Nanobody substitutions against a bacterial transposase InsH domain

The target is a bacterial transposase InsH N-terminal domain-containing protein.

Target sequence: MRGSKNRQSAMFYAIRTEHFVPADHPLRPIKKMVDAELARLNDRFNAAYSNIGRPSVPPEHLIKATLLQALYSIRSERKLCEDIAADMRLRWFLDMKPDDPVFDHSTFTKNRDRFHEHGLM

Starting nanobody, numbered sequentially along the chain: EVQLVESGGGLVQTGGSLRLSCTASGSIFNIAVMGWYRQVPGTQYELVAGILLGVMIYYEDSVKGRFTISRDNAKNTLYLQMNSLKPEDTGMYYCAGVKRGTLRSSWGQGTQVTVSS

In silico complex, binder last:
Amino acid sequence: MRGSKNRQSAMFYAIRTEHFVPADHPLRPIKKMVDAELARLNDRFNAAYSNIGRPSVPPEHLIKATLLQALYSIRSERKLCEDIAADMRLRWFLDMKPDDPVFDHSTFTKNRDRFHEHGLM
Amino acid sequence: EVQLVESGGGLVQTGGSLRLSCTASGSIFNIAVMGWYRQVPGTQYELVAGILLGVMIYYEDSVKGRFTISRDNAKNTLYLQMNSLKPEDTGMYYCAGVKRGTLRSSWGQGTQVTVSS
Repeated sequence: MRGSKNRQSAMFYAIRTEHFVPADHPLRPIKKMVDAELARLNDRFNAAYSNIGRPSVPPEHLIKATLLQALYSIRSERKLCEDIAADMRLRWFLDMKPDDPVFDHSTFTKNRDRFHEHGLM
Repeated sequence: EVQLVESGGGLVQTGGSLRLSCTASGSIFNIAVMGWYRQVPGTQYELVAGILLGVMIYYEDSVKGRFTISRDNAKNTLYLQMNSLKPEDTGMYYCAGVKRGTLRSSWGQGTQVTVSS
């Protein structure tokens, strides 16, 4: 009754997305810069929410995903979502767990347009 | 390949000012991140200031209020205006950039900044 090699060990092992990001990866300094700026913008986000309500996707998430699209010159929101789903380094940048669902590309576009209209991006 | 060339380093007294320049070989629109790093020999590189996508500016806490990063898109040049210089600002200053799309990094040769007491 010997099963396949120990899949239980993989489930017991905590997987962090940061494990997949080399120490010299160019996203590391970029994430530092972005996270610092998002922390400084927190009061503006809170003020905008009291006027228009909280969006279904966190503004930090939208801003970071938009930055990934610009950084990698990704041609479409659909391709962006596909790349995030497949790449642990992009999930790390977005502070996503390996099993978090990726937002739908149409939802991403709608929320991004809302933020443009309110000057948040 | 993007080439970066720094200039403007030198010897200056405490309280003095220097302006560093970094010229890119191509359009800096194609460079997603440009920034300044410094290193005192025997230490790790420290990110001093950076510009992300031409709009988001970052400063290390130790230089806030004294250093100003800017760029001139027409000249493909990044600047670091360093005011109120202190001896602890002494080091080799490098311009670095990350290209859009590939995210390949490029570094300049460095320019020495020495602040005397």

All structures and binding effects here were computed, not measured, and may be mistaken.

The first candidate combined L52K, Y58D and R100H, and ranked far lower than the starting design, which stayed the running best. In CDR2, L52 had rested against target I30 and L67, and Y58 against target M33 and A36, while R100 in CDR3 hydrogen-bonded to the target's A70 backbone. No reliable pose emerged. Placing charges against hydrophobic side chains may have been costly.

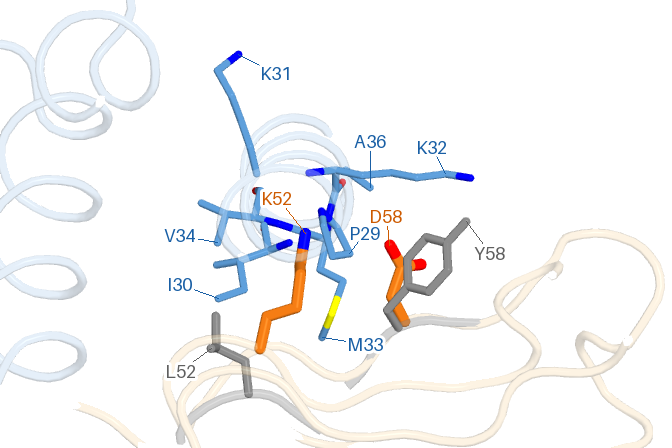
L52K and Y58D overlaid on the earlier pose near target I30, M33 and A36, with old side chains gray, new ones orange and target residues blue. Here and below, any dashes link polar atoms that lie close in one sampled model; the text goes by what most predictions agree on, which may be fewer bonds.

A32P, R100E and S105A together were predicted to diminish binding. Binder A32 in CDR1 and S105 in CDR3 had only grazed target L71 and P26, respectively. The new pose was uncertain, but glutamate cannot donate arginine's side-chain hydrogen bond to target A70, and proline may have strained CDR1.

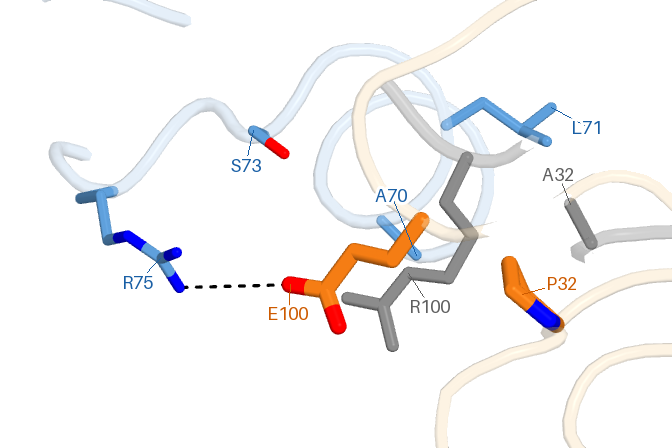
R100E and A32P with target A70, L71, S73 and R75.

V98R, in CDR3, underperformed the running best in silico. Valine had touched target P26, whereas arginine lay against target I30. Contacts shifted elsewhere too: binder L52 traded I30 for M33, L53 traded L71 for L67, M56 gained I63 and V33 lost M33. The long, charged side chain probably fitted this nonpolar patch poorly and unsettled its neighbors.

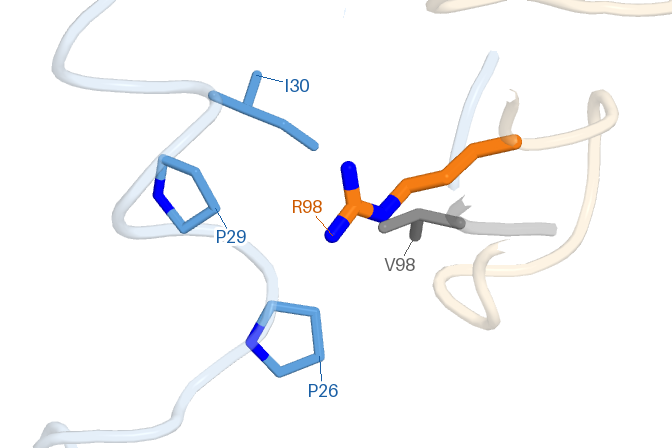
V98R with target P26, P29 and I30.

Y58W left predicted affinity about the same and was not kept. Tryptophan still covered target M33 but touched K32 in place of A36, and the salt bridge from framework E60 to target K32 disappeared. Another aromatic ring thus seemed acceptable here.

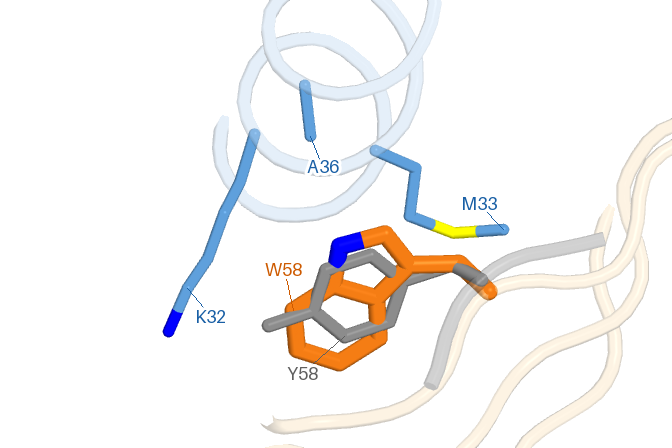
Y58W with target K32, M33 and A36.

Y58Q scored far below the running best. The complex could not be modelled with confidence, but a flexible, polar amide is presumably a poor replacement for a broad ring lying over target M33 and A36.

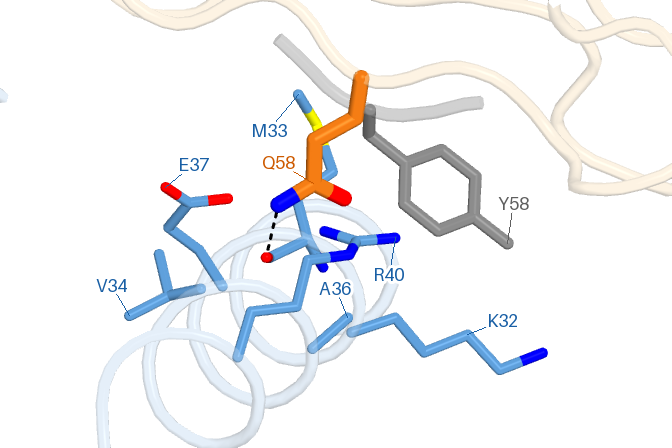
Y58Q with target K32, M33, A36 and E37.

With G50A, L52P and L53I, all in CDR2, predicted affinity was much lower. G50 had skimmed target M33, L52 had met I30 and L67, and L53 had met A70 and L71. No dependable pose was found. Each substitution restricts the backbone, so the loop may have lost its fit despite remaining nonpolar.

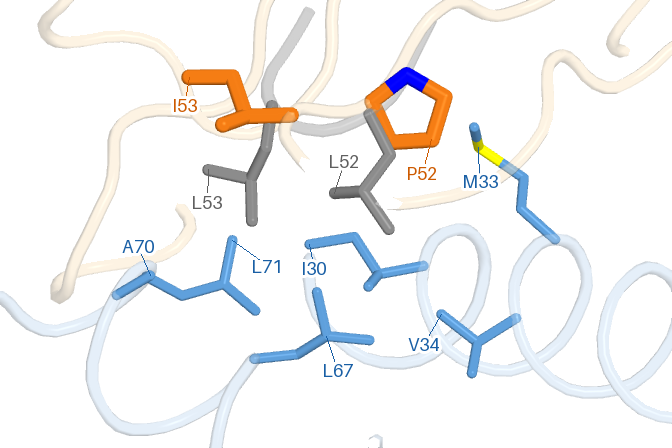
L52P and L53I overlaid on the earlier pose near target I30, L67, A70 and L71.

The candidate carrying L53M, M56F and L103I ranked much lower. Besides altering L53, it replaced M56, which lay along target V34 and E37, and CDR3's L103, which nestled among target P26, L27, L71 and Y72. Its placement was unresolved. All the replacements were hydrophobic, suggesting that shape mattered as well.

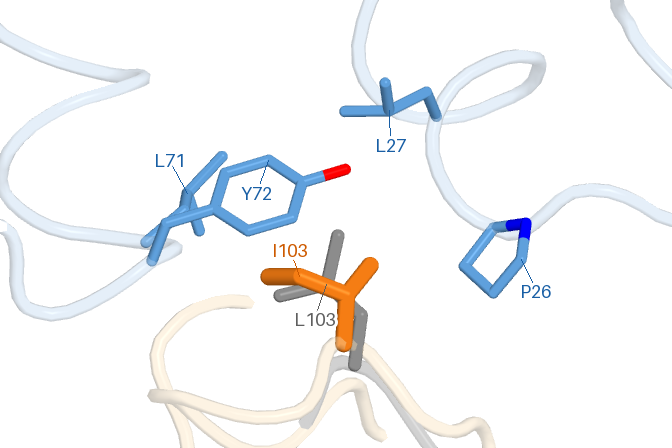
L103I with target P26, L27, L71 and Y72.

Combining L52M, Y58D and G101D was predicted to diminish binding sharply. G101 in CDR3 had formed a backbone-to-backbone hydrogen bond with target L71, an approach that glycine's flexibility may ease. No trustworthy pose resulted, and the loss of the Y58 ring could alone have accounted for the drop.

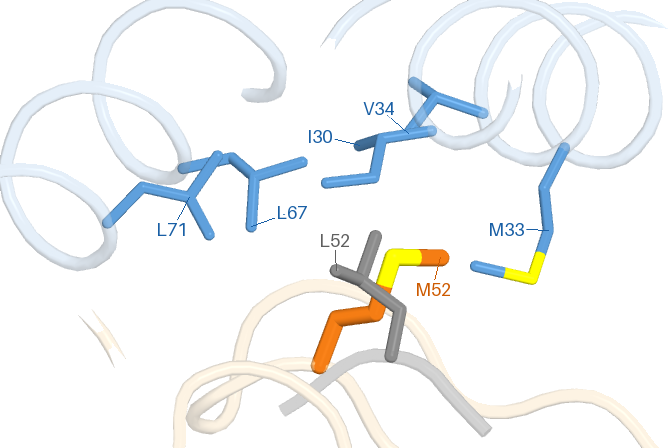
L52M with target I30, M33, V34, L67 and L71.

L52F scored far below the running best. Phenylalanine preserved the hydrophobic character, yet yielded no convincing pose. The space against target I30 and L67 may suit leucine's branched shape better than a larger, rigid ring.

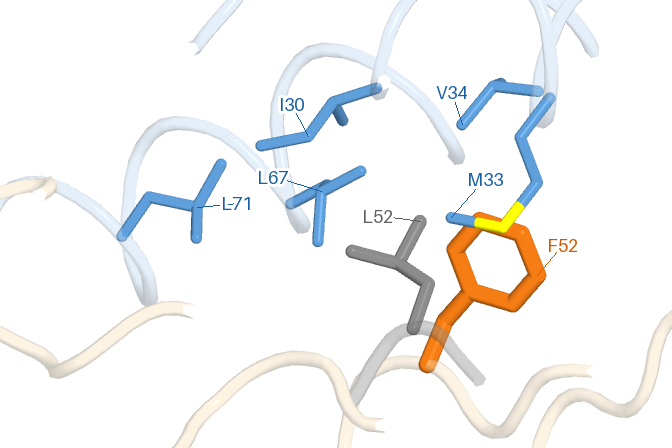
L52F with target I30, M33, V34, L67 and L71.

I51V, in CDR2, made little difference to the ranking and was not adopted. Both residues only brushed target M33, so the removed methyl group probably contributed little. The salt bridge between binder E60 and target K32 again vanished without an evident penalty.

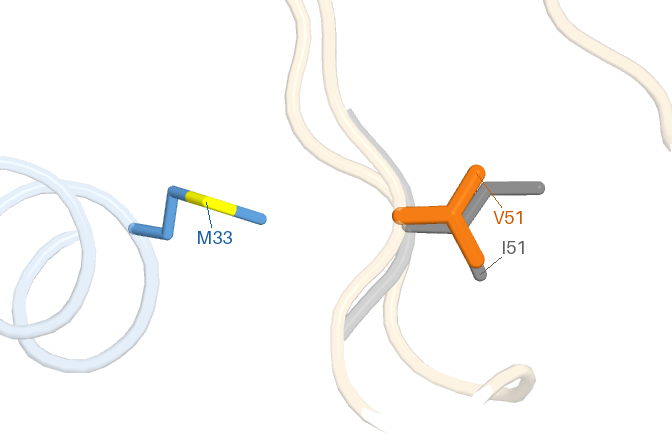
I51V with target M33.

L53V, I57W and R100D together underperformed by a wide margin in silico. Binder L53 and R100 had both engaged target A70, while I57 in CDR2 hardly reached target E37. The pose was indeterminate. Valine's shorter reach and an acid beside a backbone carbonyl were both plausible liabilities.

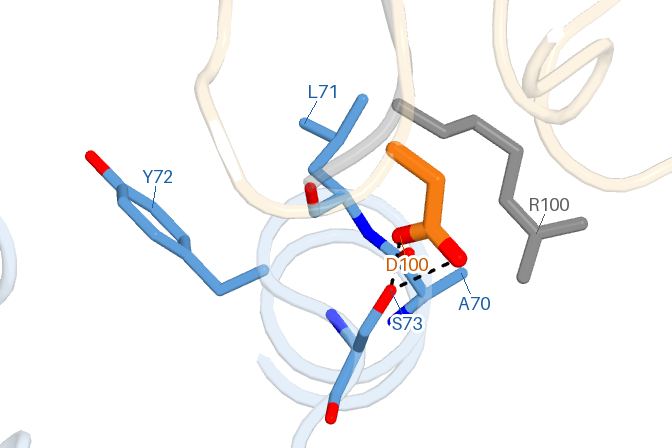
R100D with target A70, L71, Y72 and S73.

For I51F, R100Y and G101I, predicted affinity was lower. The nanobody took a different pose, in which F51 had no steady target contact. Y100 left target A70 for L41, and I101 exchanged the bond to target L71 for a backbone hydrogen bond to N111 and contacts with F115 and M121. This relocation revealed little about any one substitution at the original site.

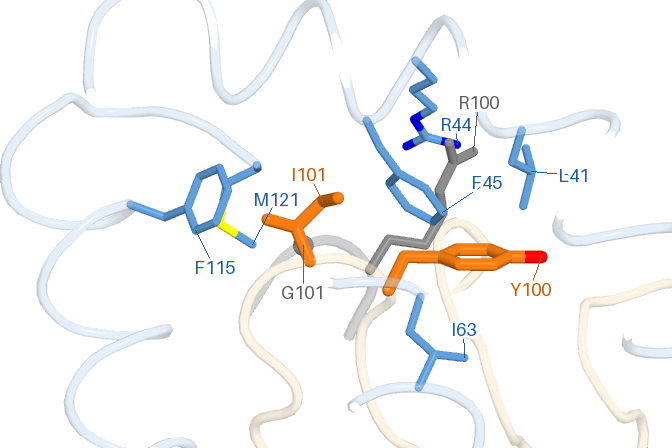
G101I and R100Y with target L41, F115 and M121, the old binder overlaid on the new pose.

G50S ranked far lower than the running best. Glycine's faint contact with target M33 did not explain so large an effect, and serine gave no reliable pose. As with the earlier candidate containing G50A, there may have been no room for a side chain.

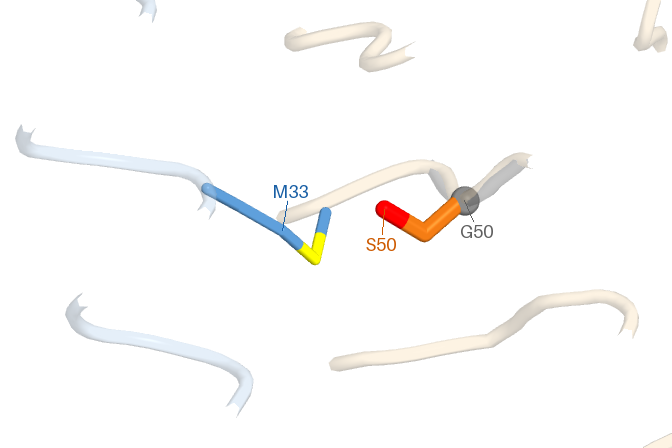
G50S overlaid on the earlier pose beside target M33.

The combination of L52M, Y58R and L103M scored well below the running best. No credible pose was obtained. It replaced both the ring over target M33 and the leucines facing target I30 and L71 with flexible chains, which may have fitted less snugly.

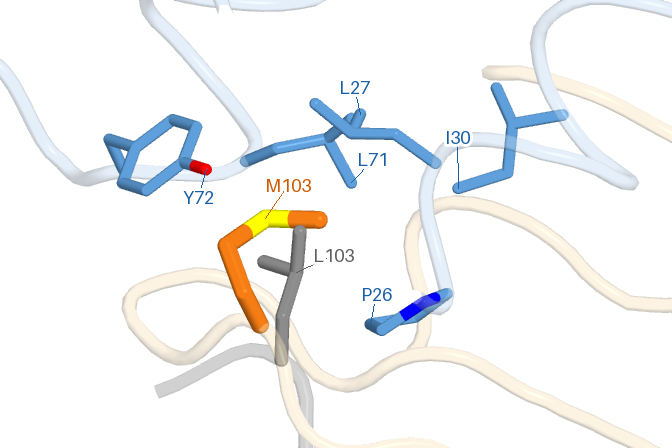
L103M with target P26, L27, I30, L71 and Y72.

V33I, M56I and G101S were jointly predicted to diminish binding. In CDR1, I33 added target P29 to valine's contacts with I30 and M33. Binder S101 kept the backbone bond to target L71 and gained a hydrogen bond to S73, and binder L52 gained M33. However, binder I56 kept E37 but lost V34, and L103 lost P26. These hydrophobic losses may have outweighed the gains.

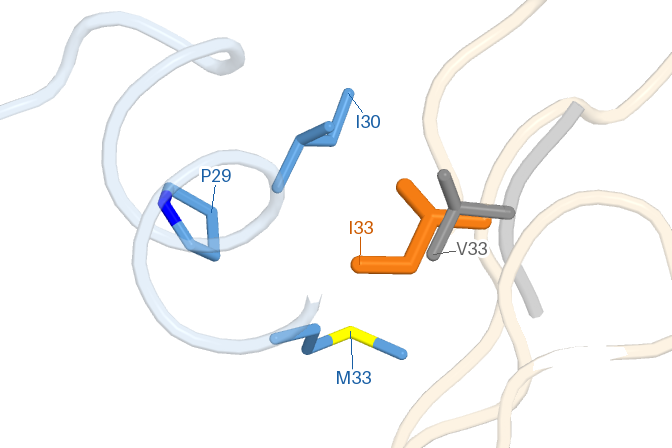
V33I with target P29, I30 and M33.

Y58N was predicted to weaken binding greatly, so the starting design remained the running best. Like glutamine, asparagine left the pose unresolved. With tryptophan tolerated, this suggested that target M33 favored an aromatic partner.

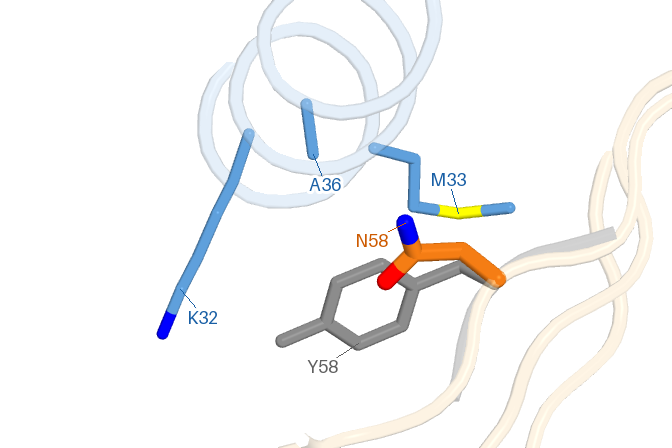
Y58N with target K32, M33 and A36.

R100Y on its own outperformed the starting design in silico and became the running best. Arginine's hydrogen bond to the target A70 backbone gave way to a ring lying against A70 and L71. Binder L53 moved from target L71 to L67, and binder V33 lost target M33. Covering this nonpolar surface was probably worth more than the hydrogen bond, a benefit unseen when I51F and G101I accompanied the tyrosine.

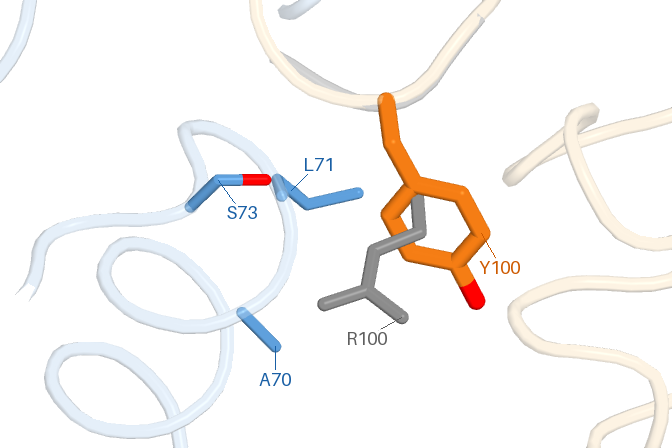
R100Y with target A70, L71 and S73.

Adding F29L, V33A and V98I to the R100Y design was predicted to boost binding, and all were carried forward. Neither residue at CDR1 position 29 touched the target steadily, and binder A33 retained valine's contact with target I30. I98 kept target P26 and also reached I30, bridging them without the charge that arginine had brought. The smaller alanine may have made room, though no substitution was isolated.

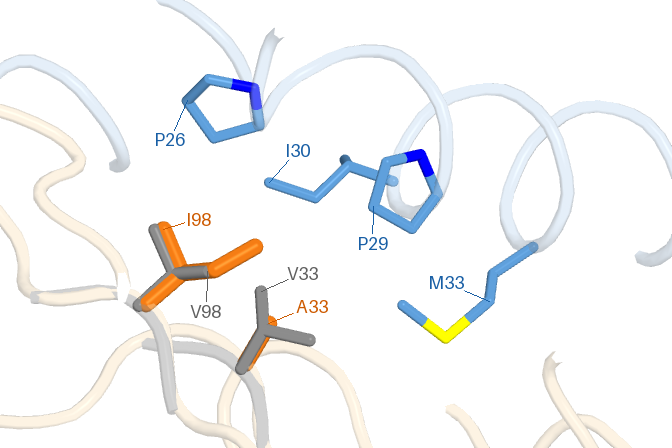
V98I and V33A with target P26, P29, I30 and M33.

The overall best design carried F29L, V33A, V98I and R100Y. It ranked far higher than the start, with a moderately confident predicted interface.

Final sequence: EVQLVESGGGLVQTGGSLRLSCTASGSILNIAAMGWYRQVPGTQYELVAGILLGVMIYYEDSVKGRFTISRDNAKNTLYLQMNSLKPEDTGMYYCAGIKYGTLRSSWGQGTQVTVSS

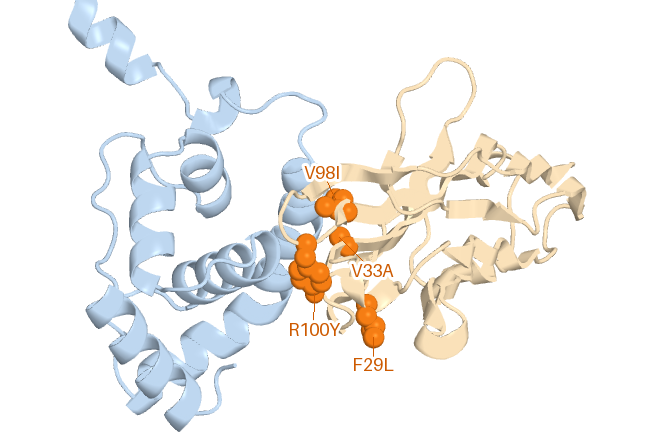
The final complex, with the target pale blue, the binder pale orange and side chains that differ from the start as orange spheres.

The predictions favor a binder that covers this target's hydrophobic helical surface with closely fitting side chains. In CDR3, that means tyrosine at 100 against target A70 and L71, a compact aliphatic residue at 98 against P26 and I30, and leucine at 103 among P26, L27, L71 and Y72, with G101 bonding to the L71 backbone. In CDR2, they favor leucine at 52 against target I30 and M33, leucine at 53 against L67, methionine at 56 along V34 and E37, and an aromatic ring at 58 over M33. Alanine at binder position 33 suffices against target I30, and the E60 salt bridge to target K32 appears dispensable.

The clearest things to avoid, by these predictions, are serine at 50, phenylalanine at 52, polar amides at 58 and arginine at 98. Replacements at 53, 56, 101 and 103 fared poorly only in combinations, so the preferences there are less certain.